Student: The target is 3-hydroxybutyryl-CoA dehydratase from Actinomycetes.

Target sequence: MRPFTLPSHDQVLELPALLEGEVTPDFIDGNGHMNIRHYLDAGASGADHLCRGMGIDDTYRGQRRLGIFTAEHHIRYLAEMHEGRKFSVHTALVARSNRAAHLLSLIIDRDAEVLSCTVEILVVGVGMDTRRPADFPDDIARHMDELVNQSDGLSWPLPLSGAMGIRIRSDRS

Starting minibinder: GSDDLYMSISAEKEDGIIEVRVTVYPNEDDEDNDDPESDDFPFGMRTFHDFPESYYDDVDDKIDDLR

Predicted complex (target, then binder):
Amino acid sequence: MRPFTLPSHDQVLELPALLEGEVTPDFIDGNGHMNIRHYLDAGASGADHLCRGMGIDDTYRGQRRLGIFTAEHHIRYLAEMHEGRKFSVHTALVARSNRAAHLLSLIIDRDAEVLSCTVEILVVGVGMDTRRPADFPDDIARHMDELVNQSDGLSWPLPLSGAMGIRIRSDRS
Amino acid sequence: GSDDLYMSISAEKEDGIIEVRVTVYPNEDDEDNDDPESDDFPFGMRTFHDFPESYYDDVDDKIDDLR
Repeated sequence: MRPFTLPSHDQVLELPALLEGEVTPDFIDGNGHMNIRHYLDAGASGADHLCRGMGIDDTYRGQRRLGIFTAEHHIRYLAEMHEGRKFSVHTALVARSNRAAHLLSLIIDRDAEVLSCTVEILVVGVGMDTRRPADFPDDIARHMDELVNQSDGLSWPLPLSGAMGIRIRSDRS
Repeated sequence: GSDDLYMSISAEKEDGIIEVRVTVYPNEDDEDNDDPESDDFPFGMRTFHDFPESYYDDVDDKIDDLR
């Protein structure tokens, strides 16, 4: 029964903007709303920028023969964005396991100054040649741990759904 | 192959917020198929943007039903 508490526009902006965009006319569906695919694309692009910044980029795929793929999304539509709105995307790394990472993209309507959408994304490390899940290399894992520590250091809680995340792979059973 | 992936899409409205969850499975009938860290989990989607058009249509329909 507790009310859902979202971070303010200014709190989210404490995270760096990984990309900025504008709602163009082709984003709008027949009902006058921004089409879901564009919120998802924006959130996914923020996650992609974060991953590239930690070393999961074209060289990672082409030379190291490793990649990632998306296994889960959880999207929350909090406030509609109208045509012409400027937005920014702020992505944080919530948690990781040896082969999976939980990311959260926060989409800010910069004109209305509100959190418009959240996109939680679960990615899995994969071997490009094996086409099977693979552990993150040590250097990538260290970068991920740094990003997780930054997220844990925020003075405000990341607005997580509670509906997805890193699974506990317990051998205690 | 990429043709072996199944997606479960659910949408709910709670306190005026529309929530959409998508989970990728290796096989529709596999009861243990929701663990993406499993060695048996198929690799069929490559990046953040590799979802079929029918996925977006299905999500749009579910959201319209909730509005």

All structures and binding outcomes here are computed predictions, not measurements.

What do the binder mutations D34R, E37D and R67P do?

Tutor: Asp34 pairs with target Arg167, Glu37 meets target Ser97, Arg99 and Ala100, and Arg67 hydrogen-bonds to target His33. Predicted affinity holds steady, so the starting design remains the parent. The replacements make little or no contact, suggesting the original contacts are dispensable here.

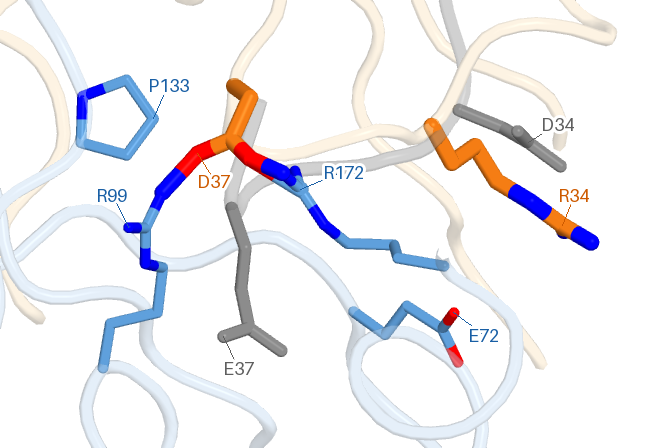
E37D and D34R, with old side chains gray, new ones orange, and target Glu72, Arg99 and Arg172 blue. Here and below, any dashes link polar atoms that lie close in one sampled model; the description keeps to bonds found in a majority of the models.

Student: And F43M, R46H and F51V?

Tutor: Phe43 rests against target Phe69, Val126 and Arg131, Arg46 grazes Ile68 and Phe69 there, and Phe51 meets target Thr70 and His73. This candidate scores level with the parent, which stays. Met43 keeps only Phe69 and Val51 disengages, perhaps offset by His46's backbone bond to Thr70.

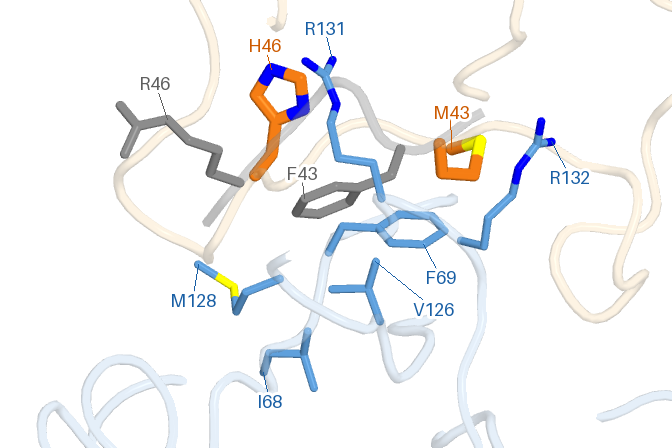
F43M and R46H with target Ile68, Phe69 and Val126.

Student: What about E37K with F51H?

Tutor: Glu37 hydrogen-bonds to target Ser97 and Arg99, while Phe51 lies against target Thr70 and His73. The candidate is predicted to bind worse and cannot be placed reliably. Lysine near Arg99 may be repelled, though neither mutation is isolated.

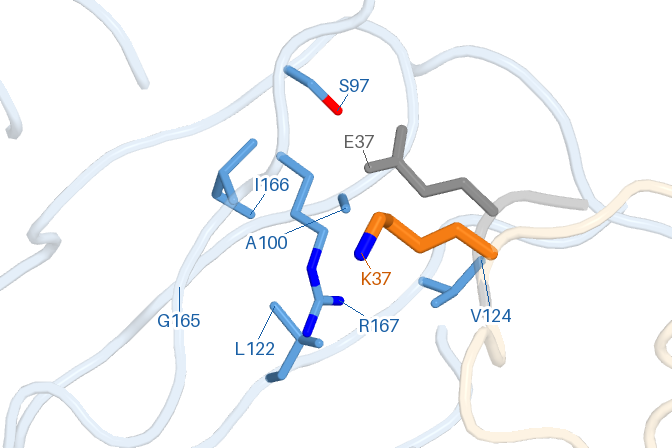
E37K with target Ser97, Ala100 and Arg167.

Student: E53R and Y55F, in the helix?

Tutor: Glu53 forms a salt bridge with target Arg37, and Tyr55 touches target Leu40. Predicted binding is about unchanged. Phe55 preserves that packing while Arg53 loses contact, so the bridge seems expendable.

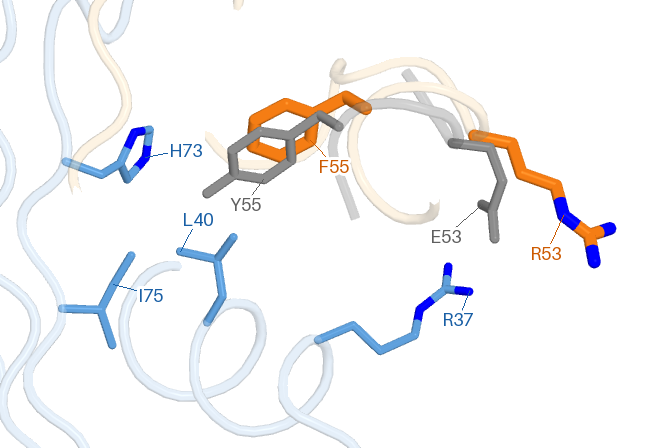
Y55F and E53R with target Arg37 and Leu40.

Student: How do V22I and M45G fare?

Tutor: Val22, in the binder's second strand, pairs backbones with target His73, and Met45 brushes target Phe69. Predicted affinity increases, making this the parent. Ile22 keeps the pairing and adds packing against His73, plausibly through its extra carbon, while Gly45's backbone bonds to target Arg131. Either could help.

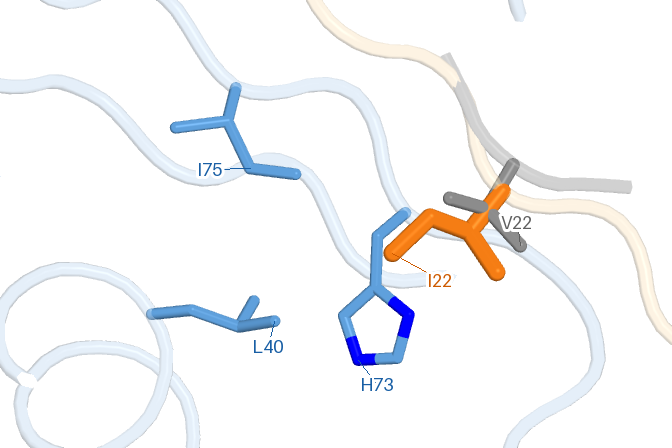
V22I with target Leu40, His73 and Ile75.

Student: E37N, G44D and G45K?

Tutor: Glu37 now also pairs with target Arg169, while Gly44 skims target Arg131 and Gly45 bonds to it. The candidate scores below the parent, with no dependable binding geometry. Losing the acid or the glycines' flexibility might be responsible.

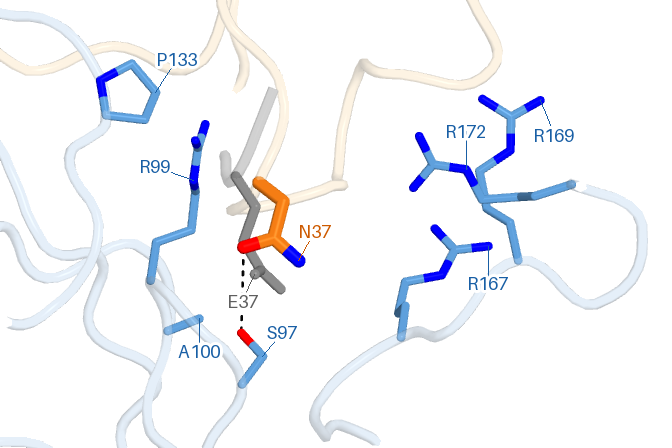
E37N with target Ser97, Arg99 and Arg169.

Student: What happens with I17W, I18W and T47I?

Tutor: Ile17 touches target Arg76 and Leu78, Ile18 pairs with target Tyr77, and Thr47 grazes target Ile68 and Phe69. Binding is less likely, by the model, and the placement is uncertain. Two bulky tryptophans may crowd the paired strands.

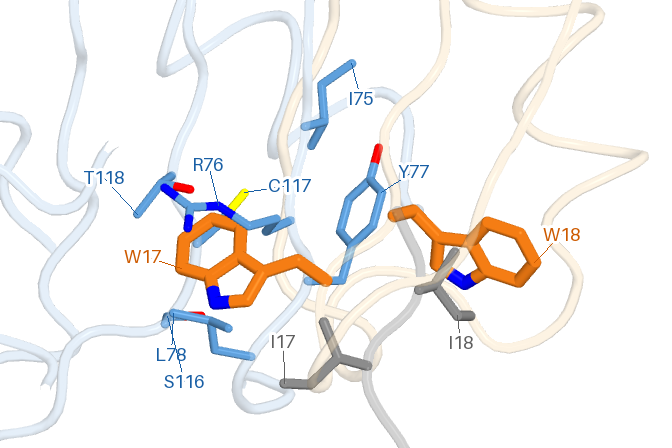
I17W and I18W overlaid on the parent's pose, with target Arg76, Tyr77 and Leu78.

Student: And V24I with H49N?

Tutor: Val24 touches target Phe69 and pairs with target Ala71, whereas His49 has no stable partner. This is a better predicted binder and becomes the parent. Ile24 keeps the pairing and nestles against target Thr70 and Ala71. Asn49 hydrogen-bonds to target Asp41 and Ser45, probably suiting this polar patch because an amide both donates and accepts.

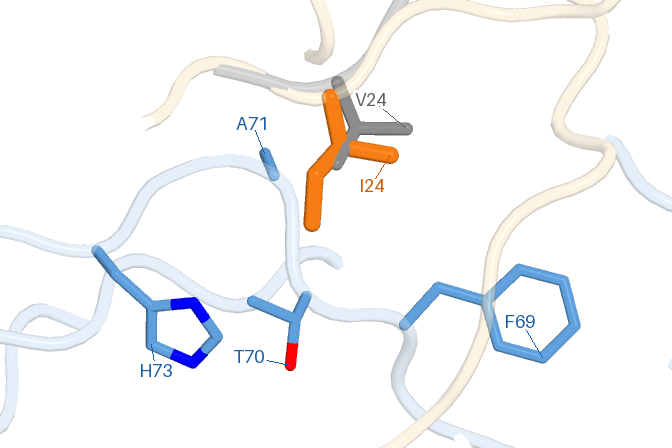
V24I with target Phe69, Thr70 and Ala71.

Student: F41Y and D60E?

Tutor: Phe41 sits against target Pro133, and Asp60 pairs with target Arg37. The candidate ties with the parent. Both contacts survive and Glu60 adds packing against Arg37, consistent with conservative swaps.

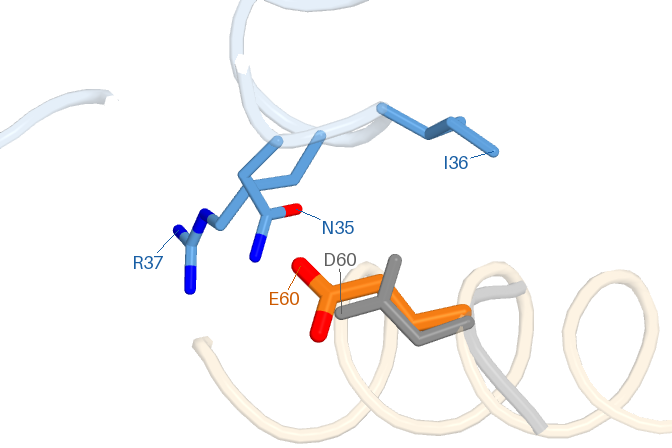
D60E with target Asn35, Ile36 and Arg37.

Student: What of E37R and F51W?

Tutor: Glu37 bonds to target Ser97, Arg99 and now Arg172, and Phe51 still meets target Thr70 and His73. Predicted affinity decreases. The binder's new Arg37 approaches target Arg167 and Trp51 loses contact, so charge repulsion and lost packing may both contribute.

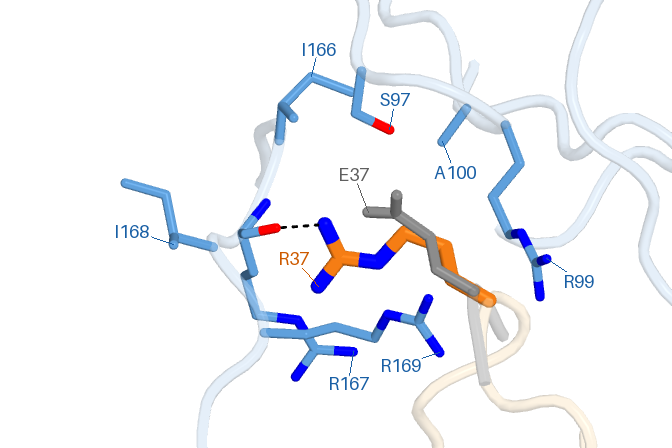
E37R with target Ser97, Arg99 and Arg167.

Student: R21S with G45D?

Tutor: Arg21 lies along target His74 and Ala163, while Gly45 lightly contacts target Phe69 and Arg131. Predicted affinity hardly moves. Ser21 hydrogen-bonds to His74 and Asp45 pairs with target Arg61, perhaps only repaying the cost of shedding water.

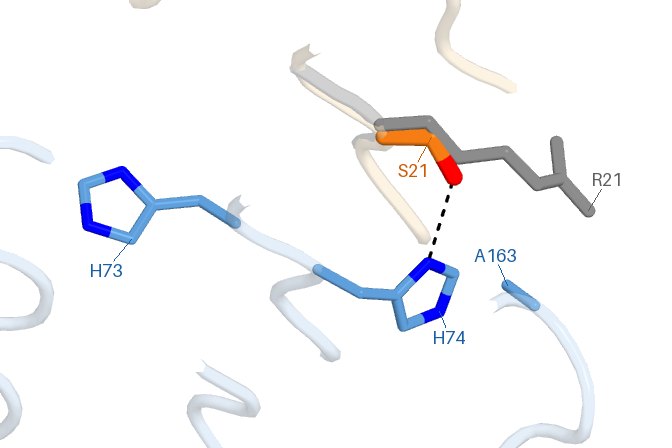
R21S with target His74 and Ala163.

Student: How about F43Y and D60E?

Tutor: Phe43 sits among target Phe69, Val124, Val126 and Pro133, and Asp60 pairs with target Arg37. The two designs score alike. Tyr43 loses Val124 and Pro133, while Glu60 keeps the bridge and reaches target Ile36, possibly an even trade.

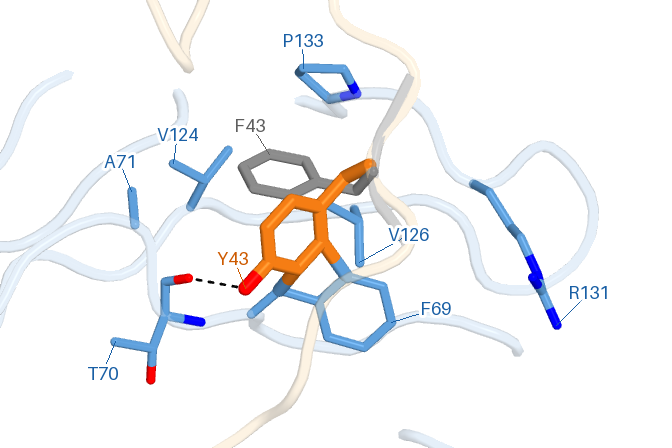
F43Y with target Phe69, Val124, Val126 and Pro133.

Student: P42Q, N49L and Y55F?

Tutor: Pro42 skims target Arg131 and Arg132, Asn49 bonds to target Asp41 and Ser45, and Tyr55 to target His73. The candidate is predicted to bind about equally well. Leu49 and Phe55 give up those hydrogen bonds, but Leu49 meets target Ala44 and Gln42 engages both arginines, which may compensate.

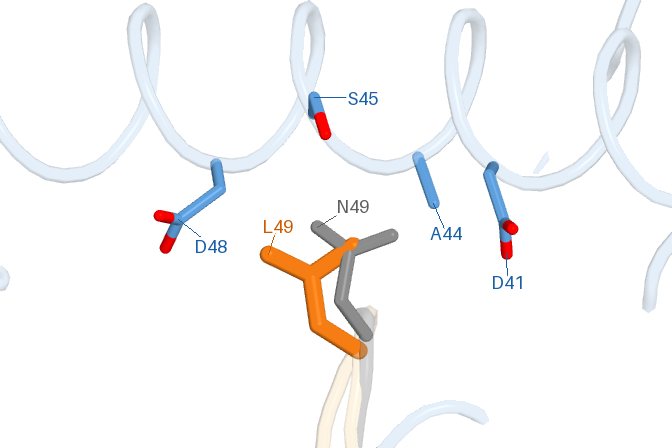
N49L with target Asp41, Ala44 and Ser45.

Student: And E37A, N49R and I63F?

Tutor: Glu37 holds target Ser97, Arg99 and Arg172, Asn49 holds target Asp41 and Ser45, and Ile63 touches target Ile36. Predicted affinity is similar, so the parent stays. Ala37 retains only Arg99, a loss perhaps balanced by Arg49's salt bridge to Asp41 and Phe63 reaching target Tyr77.

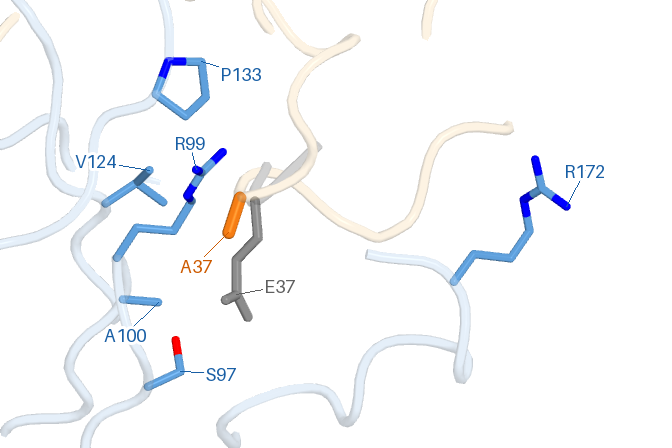
E37A with target Ser97, Arg99 and Arg172.

Student: What do R21Q, E37L and N49D give?

Tutor: Arg21 contacts target His74 and Ala163, and Glu37 and Asn49 have the partners just described. This is a poorer predicted binder. Although Gln21 gains hydrogen bonds, Leu37 makes none and Asp49 sits near target Asp48. Lost polar bonds and repulsion between acids are plausible causes.

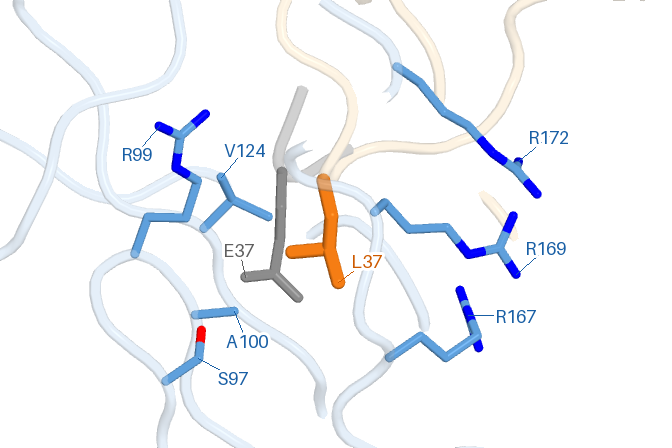
E37L with target Arg99, Ala100 and Arg167.

Student: P42Q, R46F and D60E?

Tutor: Pro42 grazes target Arg131 and Arg132, Arg46 pairs backbones with target Thr70, and Asp60 bridges to target Arg37. The candidate scores above the parent and replaces it. Gln42 bonds to target Thr130's backbone and lies against Arg131 and Arg132, Phe46 keeps the pairing, and Glu60 adds target Ile36. P42Q and D60E both appear in earlier ties, so R46F or the combination may matter.

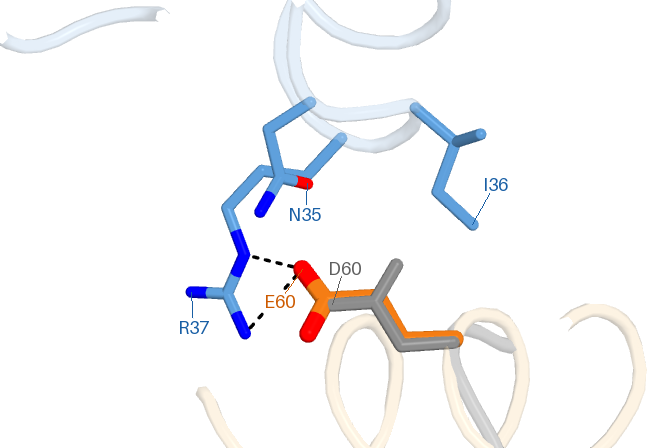
D60E with target Asn35, Ile36 and Arg37.

Student: How do M7I, D34Y and G44P compare?

Tutor: Met7 has no lasting target contact, while the backbones of Asp34 and Gly44 bond to target Arg167 and Arg131, respectively. By the model, binding is more likely, and all three carry forward. Ile7 stays uninvolved, Tyr34 touches and hydrogen-bonds to target Glu72, and Pro44 keeps the backbone bond. Tyrosine may suit that acidic neighbor better than aspartate, and proline may stiffen the loop.

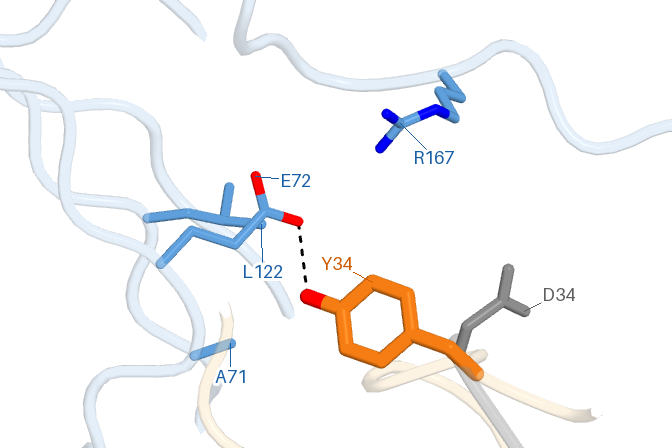
D34Y with target Glu72 and Arg167.

Student: And R21S with D30A?

Tutor: Arg21 touches target Ala163, and Asp30 has no steady partner. Predicted affinity increases, and both mutations are kept. Ser21 only brushes the target and Ala30 stays clear, though binder Glu19 gains target Arg2 and Glu60 bonds to target Asn35. The mutated residues' contacts don't explain the gain, and R21S with G45D only ties.

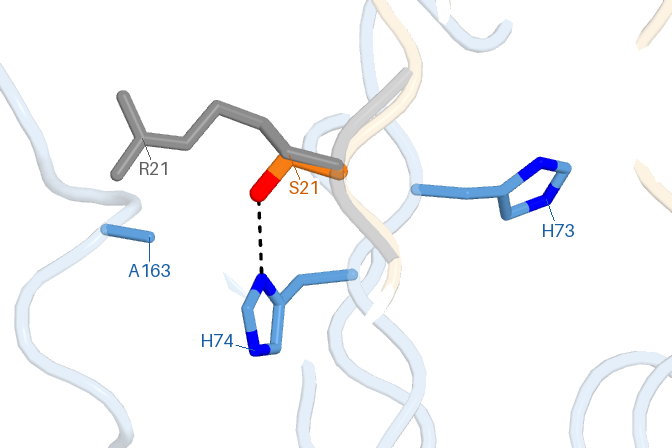
R21S with target His73, His74 and Ala163.

Student: Which design is best overall?

Tutor: That latest candidate, which scores far above the start and has a confidently predicted interface. It carries M7I, R21S, V22I, V24I, D30A, D34Y, P42Q, G44P, M45G, R46F, H49N and D60E.

Final sequence: GSDDLYISISAEKEDGIIEVSITIYPNEDAEDNYDPESDDFQFPGFTFNDFPESYYDDVEDKIDDLR

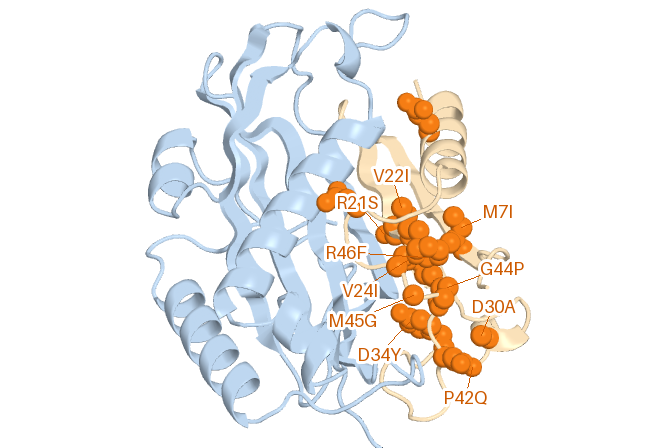
The final complex, with the target pale blue, the binder pale orange, and side chains differing from the start as orange spheres.

Student: So what does this target want from a binder?

Tutor: The predictions favor a strand whose residues 18, 20, 22 and 24 pair backbones with target Tyr77, Ile75, His73 and Ala71, with isoleucines at 22 and 24 supplying packing. Binder Phe43 covers the hydrophobic patch around target Phe69 and Val126, and Phe48, never varied, sits among target Ala44, Ile68 and Ile121. On the binder's helix, Tyr56, Glu60 and Ile63 meet the target's Asn35 to Asp41 stretch.

In the binder's loops, they favor hydrogen-bonding side chains: tyrosine at 34, glutamate at 37, glutamine at 42 and asparagine at 49. Aspartate or alanine at 37 and leucine or arginine at 49 appear tolerated. They disfavor candidates with positive charge, asparagine or leucine at 37, an acid at 49, histidine or tryptophan at 51, or tryptophans at 17 and 18. Because mutations always come in groups here, each single-position preference remains an inference.